# A helical minibinder against a helix-turn-helix protein

The target, a helix-turn-helix DNA-binding domain protein: MSDNQATDGPRFPHVHVELVGQDGNAMSIIGRVAAALRGGGADTREVNQFVNEAMSGDYDNVIATACRWVEVS

The starting binder, 91 residues long: SPKIKDAEPVKRELRRLIKKVRKNPKYADEFGKKADEVADDLNSKRVMRALADIAITLEETDDDDEIEEALDDAMREIRIQLLKMRALRLQ

Co-folded model of the target and the binder:
């Protein structure tokens, strides 16, 4: 993603998820990001928060949420 | 009006796809696509969350009991939603 905002970037900047060339469906993105978060040290509360945020809107929201939580490529 | 009318064909398809993912994780995208279709057709956030929980479980474990429990939870939500839709004829 293009630039650092006043915030510190994604919540788990050491967690990387590849979305380009993989798939475009919301459920697959949610599953892969949630699993990567757990592997990167996120606890159950944090993973649930990610899933709830991702599910709170449309497909664009799933992508935006993923980018707020992990490094997306 | 949604296309899904009965829970059992959905359960059979989800179970079939789960078996495919268990044999080869590359089929996770096929499961995810079907789960999205089911969640969209039923228009239920509870169903969507339960299907997402299956996807997460499949990524995290090979434990048959945990996967079956996730499927059972999703089927419970699907059946509830179908009952609501029949009672109201608008879901």
């Amino acid at each position: 993603m293009s630039d650092n905002q006043a915030t510190d970037g994604p919540r788990f900047p050491h967690v990387h998820v590849e979305l380009v060339g993989q798939d475009g469906n919301a459920m697959s993105i949610i599953g892969r990001v949630a699993a990567a978060l757990r592997g990167g040290g996120a606890d159950t509360r944090e993973v649930n928060q990610f899933v709830n945020e991702a599910m709170s809107g449309d497909y664009d929201n799933v992508i935006a949420t993923a980018c707020r939580w992990v490094e997306v490529s | 009006s949604p296309k899904i009318k009965d829970a059992e064909p959905v359960k059979r398809e989800l179970r079939r796809l789960i078996k495919k993912v268990r044999k080869n994780p590359k089929y996770a995208d096929e499961f995810g696509k079907k789960a999205d279709e089911v969640a969209d057709d039923l228009n239920s956030k509870r169903v969507m969350r339960a299907l997402a929980d299956i996807a997460i479980t499949l990524e995290e474990t090979d434990d048959d009991d945990e996967i079956e429990e996730a499927l059972d939870d999703a089927m419970r939500e699907i059946r509830i939603q179908l009952l609501k839709m029949r009672a109201l004829r608008l879901q």

The site comprises a target loop carrying Asp23 and Asn25, a helical stretch from Ala26 to Arg38, and another from Asn48 to Ser56. The binder meets it with helices 2 and 3. All structures and binding outcomes here are computed predictions, with no assay behind them. Each mutant is made from, and compared with, the best design so far, called the parent.

## Helix 3 and the target's central helix

Leu51Thr weakens the predicted association relative to the parent. The binder's Leu51 packs against target Met27, but the mutant cannot be placed confidently, so its contacts are unknown. Threonine is shorter, more polar and less suited to a helix, and probably covers the methionine poorly.

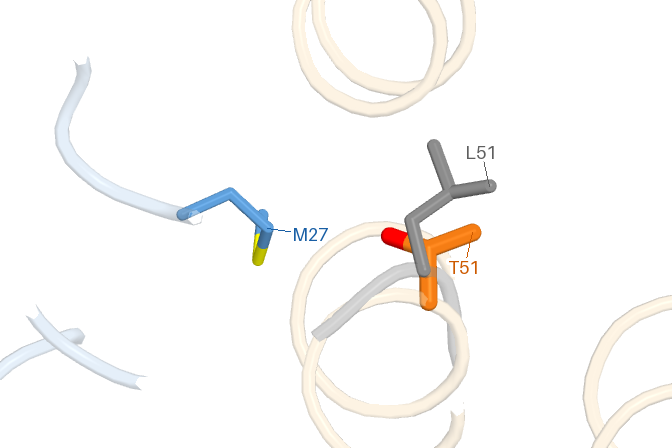
Leu51Thr beside target Met27, with the old side chain gray, the new one orange and target residues blue. These views use one predicted model apiece and draw its polar contacts as dashes; the description keeps to bonds found in a majority of the models.

Modelling suggests that Ala55Met loosens binding. The binder's Ala55 only grazes target Met27 and Gly31, and the mutant has no reliable placement. Light contact need not mean spare room: a long methionine may crowd the target helix.

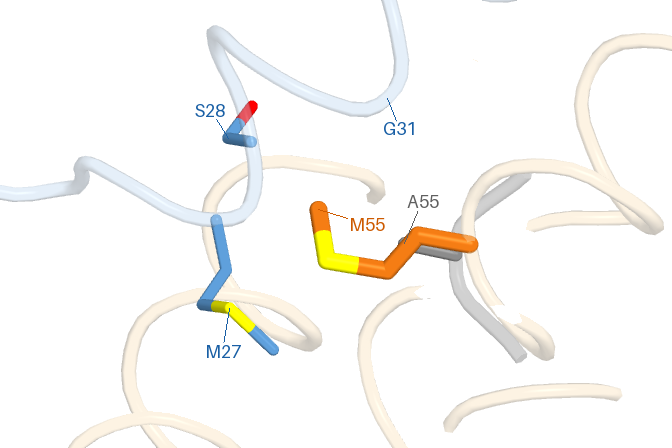
Ala55Met with target Met27, Ser28 and Gly31.

Glu59His+Glu60Tyr makes a poorer predicted binder. Both parent glutamates rest on target Ala35, and Glu60 forms a salt bridge with target Arg38. The mutant's position is uncertain. Tyrosine cannot supply that charge pair, though either edit could be responsible.

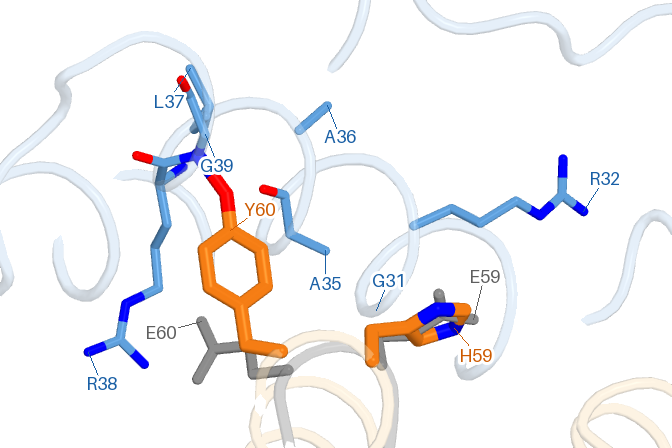
Glu59His+Glu60Tyr along the target stretch from Gly31 to Gly39.

## The Asp23 loop and the two methionines

With Asp29Asn+Asp62Thr, predicted binding goes up. In helix 2, the binder's Asp29 lies against target Asp23, putting two negative charges together. Neutral Asn29 hydrogen-bonds to the Asp23 backbone and to target Ser28, while its own backbone bonds to target Asn25. Binder Glu59 also gains packing on target Gly31. Loop position 62 makes no lasting contact either way. Relief of repulsion is a likely explanation, but this pair cannot separate the edits. Both enter the parent.

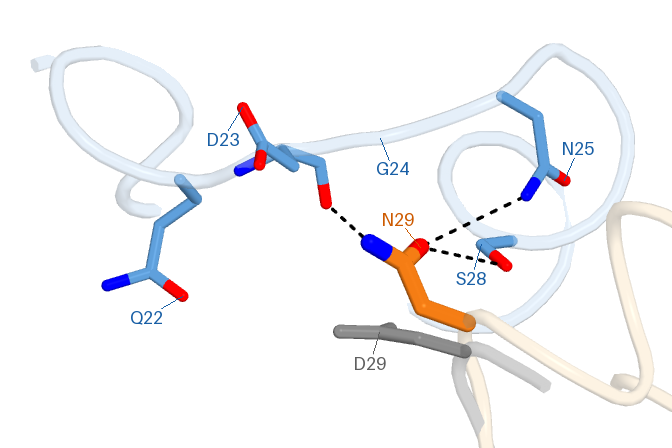
Asp29Asn with target Asp23, Asn25, Ser28 and their neighbours.

For Leu51Tyr+Ala52Val, predicted binding deteriorates. Tyr51 still packs on target Met27, and Val52 presses on target Met27 and Ile30, which alanine only brushed. Yet helix 2 loses three hydrogen bonds involving backbone: binder Ala28 to target Ser28, Asn29 to target Asn25, and Asp36 to target Ala26. The added bulk may shift the binder, trading polar contacts for local packing.

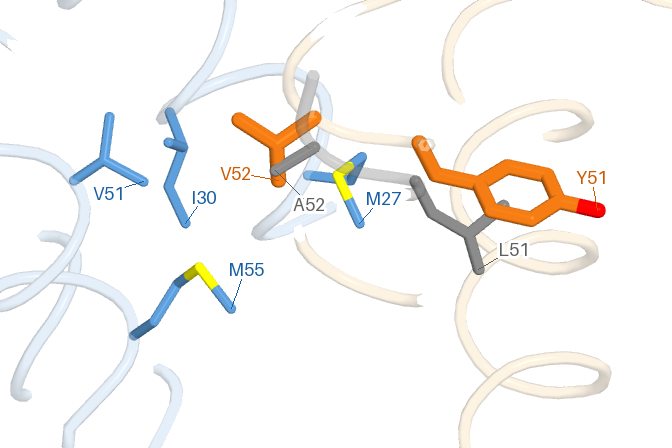
Leu51Tyr+Ala52Val with target Met27, Ile30, Val51 and Met55.

After Arg49Gln, the modelled interface is plausibly much less stable. The binder's Arg49, in helix 3, hydrogen-bonds to target Asn48 and Asn52 while packing on target Val51 and Met55. No dependable complex emerges for the mutant. Arginine combines a long aliphatic stem with a tip rich in hydrogen-bond donors, and the shorter glutamine probably cannot do both jobs.

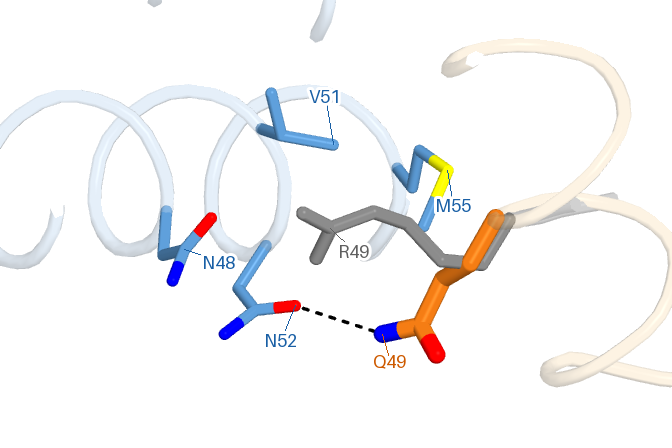
Arg49Gln with target Asn48, Val51, Asn52 and Met55.

## The flanks of the interface

Ser44Asp strengthens the predicted association. Neither side chain at this loop position, just before helix 3, touches the target consistently, so the contacts do not explain the gain. Asp44 is carried forward.

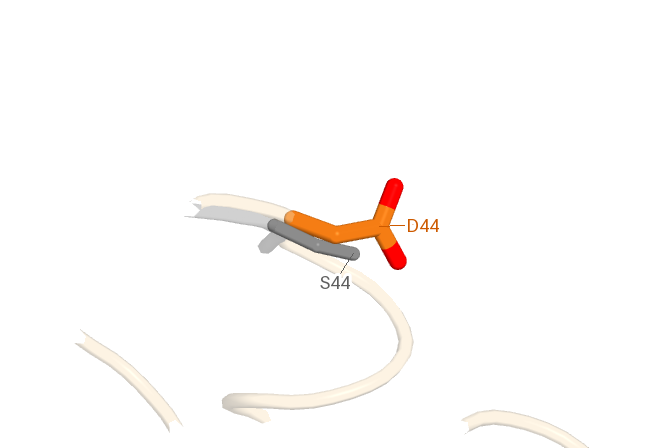
Ser44Asp, with no target residue close enough to draw.

The model suggests that Ala87Leu+Leu88Arg loosens binding. Both positions lie in helix 4 and make no persistent target contact before or after, leaving the loss unexplained.

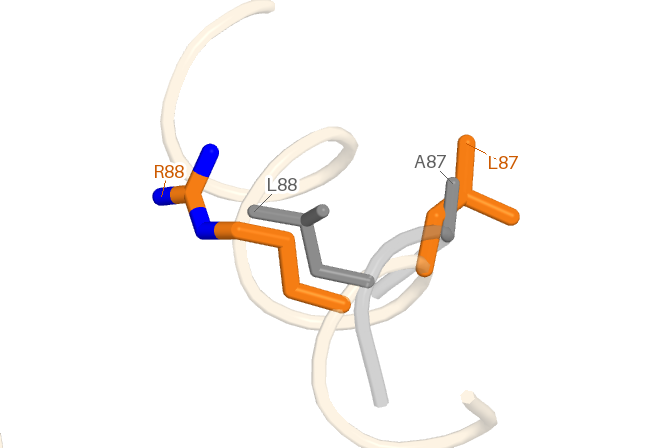
Ala87Leu+Leu88Arg, with no target residue within drawing range.

Asn29Asp yields a poorer predicted binder than the parent. The restored aspartate keeps the hydrogen bonds to target Asn25 and Ser28 but lacks the asparagine's packing on target Asp23. Because Thr62 stays in place, this reversal isolates position 29. It supports the inference that a neutral amide suits the acidic loop better than another carboxylate.

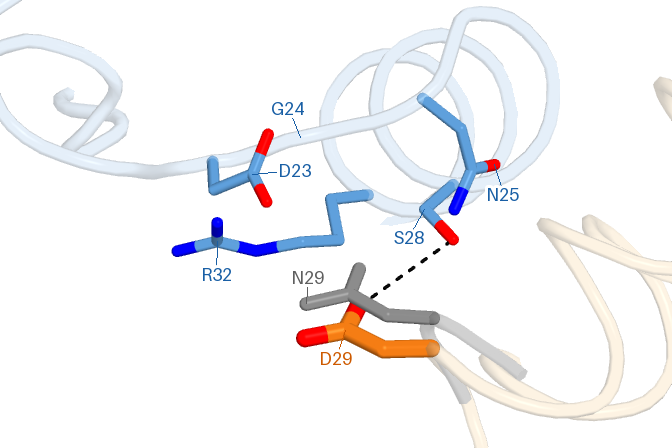
Asn29Asp with target Asp23, Gly24, Asn25, Ser28 and Arg32.

## Along the target from Asn25 to Arg38

With Glu59Thr, predicted binding drops sharply. In the parent, Glu59 lies across target Gly31, Arg32 and Ala35, whereas the mutant cannot be positioned with confidence. Glycine and alanine leave a shallow surface that a long side chain can cover. Threonine presumably falls short, and it also gives up the negative charge.

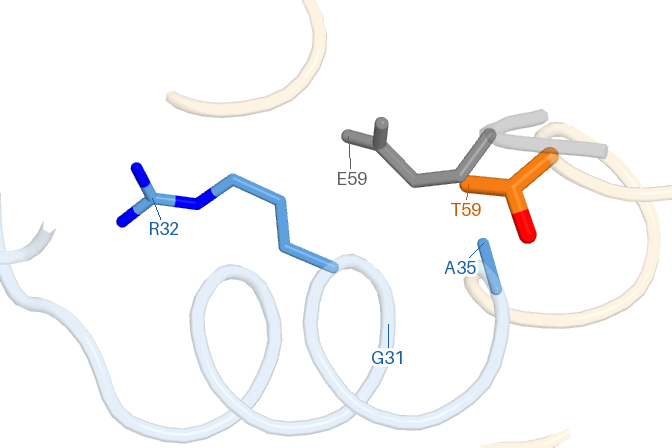
Glu59Thr with target Gly31, Arg32 and Ala35.

For Asp36Asn+Glu60Phe, computed binding is far weaker than the parent's. The binder's Asp36 packs on target Asn25, Ala26 and Met27 and hydrogen-bonds to the Ala26 backbone, while Glu60 pairs with target Arg38. The mutant's arrangement is unresolved. Backbone NH groups at the start of a helix, as at target Ala26, often welcome a carboxylate, and phenylalanine cannot form a salt bridge. Either edit, or both, could account for the loss.

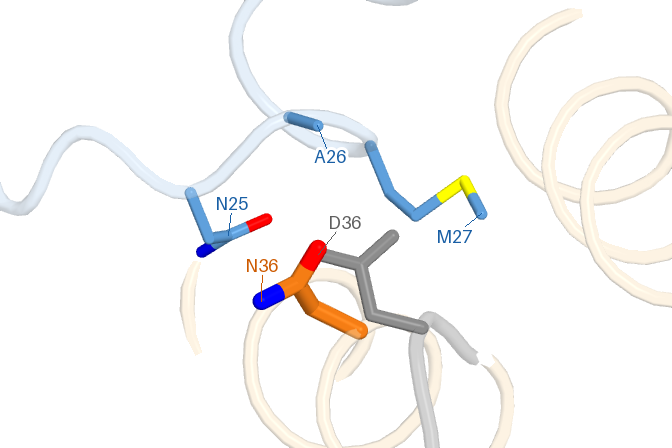
Asp36Asn with target Asn25, Ala26 and Met27.

Leu51Phe leaves the modelled interface plausibly less stable. Phenylalanine packs on target Met27 just as leucine does, so the contacts alone give no reason. Since threonine also fares worse, as does tyrosine in a double mutant, leucine's size and shape may simply fit best.

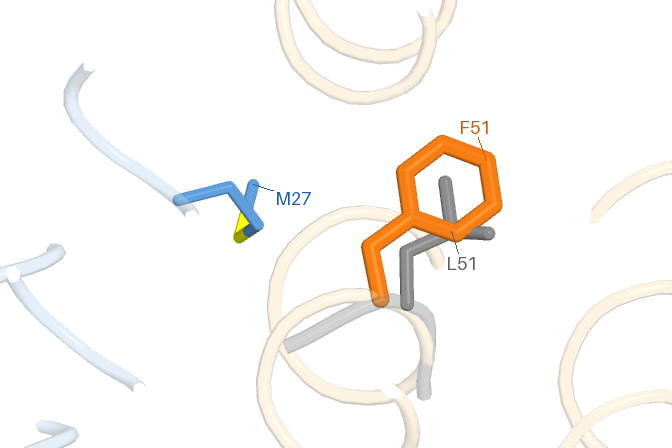
Leu51Phe beside target Met27.

Glu59Asp greatly weakens the predicted association. The parent's glutamate spans target Gly31, Arg32 and Ala35, but the mutant has no trustworthy placement. Aspartate keeps the charge and is one methylene shorter, so charge alone is not enough. Reach may be the problem for both aspartate and threonine, and both also favor helices less than glutamate does.

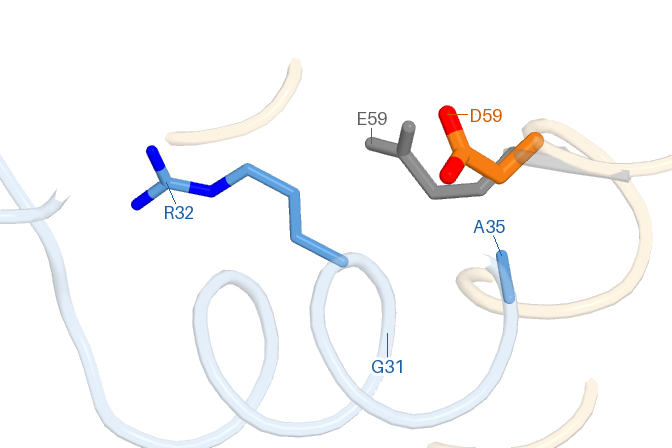
Glu59Asp laid onto the parent's pose, with target Gly31, Arg32 and Ala35.

## Around target Ser28, Met55 and Ala34

Modelling indicates that Ala28Asp loosens binding. The backbone of the binder's Ala28, in helix 2, hydrogen-bonds to target Ser28. With aspartate that bond is gone, leaving only glancing contact with target Ser28 and Arg32. A nearby arginine does not guarantee a salt bridge, and the larger side chain may disturb the backbone's close approach.

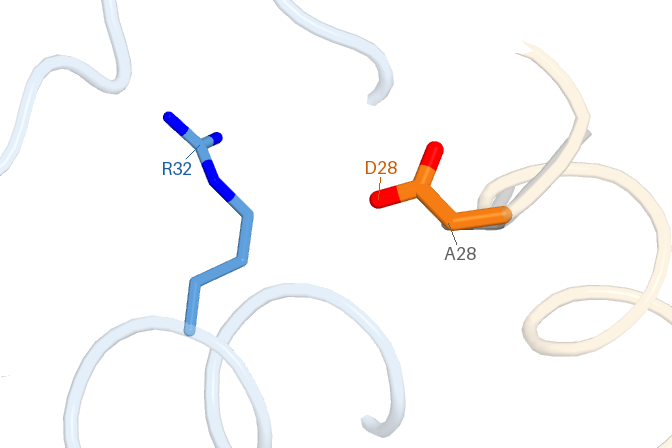
Ala28Asp near target Arg32.

Lys45Arg makes a better predicted binder. In the parent, Lys45 of helix 3 scarcely reaches target Met55, whereas Arg45 packs against it. Binder Lys33 also gains packing on target Asn25. Arginine keeps the positive charge, and its longer reach and flat tip probably cover the methionine better. The edit joins the parent.

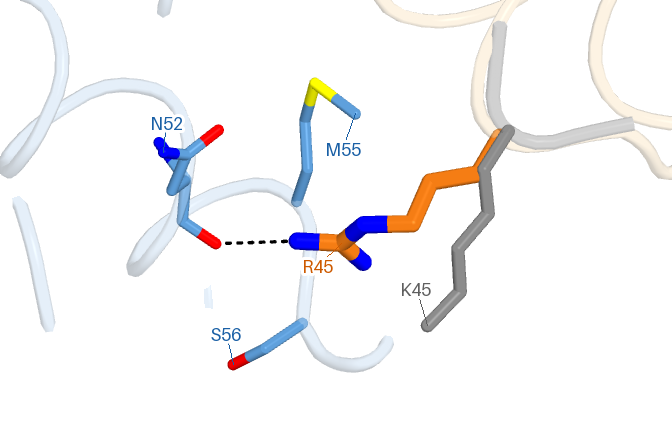
Lys45Arg with target Asn52, Met55 and Ser56.

With Ile56Gly+Glu60Gln, predicted binding falls steeply. The binder's Ile56 packs on target Ala34, and Glu60 contacts target Ala35 and Arg38. The model finds no convincing complex for the mutant. Glycine removes a hydrophobic side chain and tends to destabilize helices, while glutamine keeps glutamate's shape without its charge. Their separate costs are unknown.

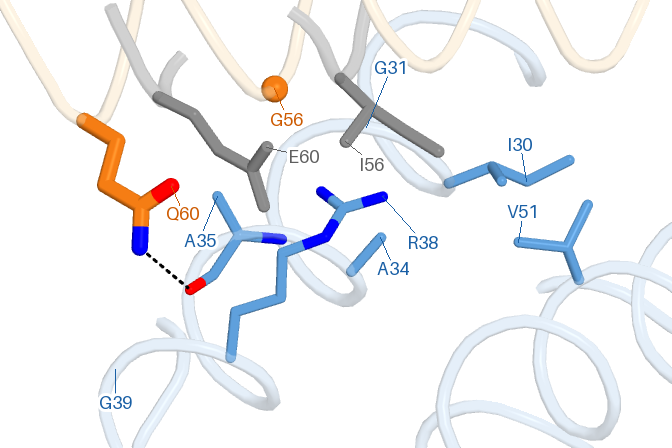
Ile56Gly+Glu60Gln with target residues including Ala34, Ala35 and Arg38.

## What the target wants from a binder

The best design is Asp29Asn+Ser44Asp+Lys45Arg+Asp62Thr. It is predicted to bind far better than the starting design, with a confidently modelled interface.

Its sequence: SPKIKDAEPVKRELRRLIKKVRKNPKYANEFGKKADEVADDLNDRRVMRALADIAITLEETTDDDEIEEALDDAMREIRIQLLKMRALRLQ

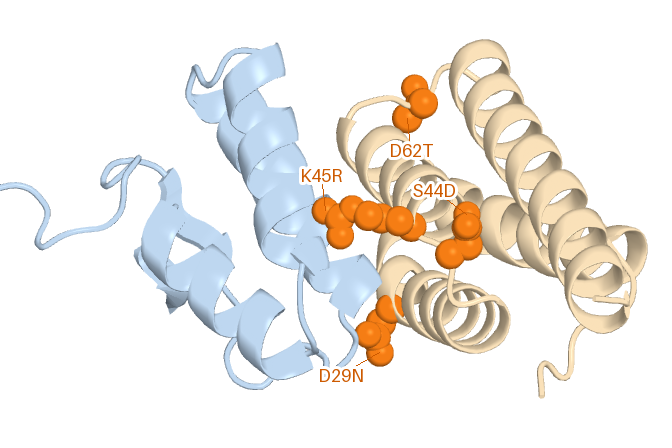
The final complex, with the target pale blue, the binder pale orange and the side chains that differ from the start as orange spheres.

The predictions favor nonpolar cover for the target's two methionines. Binder Ala35 and Leu51 meet Met27, with leucine preferred to threonine or phenylalanine. Binder Arg45, Met48 and Arg49 meet Met55, and Arg49 also hydrogen-bonds to target Asn48 and Asn52.

Along the target's central helix, they favor a full-length glutamate at binder position 59. Binder Ile56 on target Ala34 and Glu60 against target Arg38 also look worth keeping, although both are changed only in double mutants. The same caveat applies to binder Asp36 at the target Ala26 backbone. Beside target Asp23, neutral Asn29 is preferred, and Asp44 helps for reasons the contacts do not reveal.

The predictions argue against aspartate at binder positions 28 and 29, added bulk at 51 and 55 near target Met27, and shorter side chains at 49 and 59, where the single edits with the largest predicted losses fall.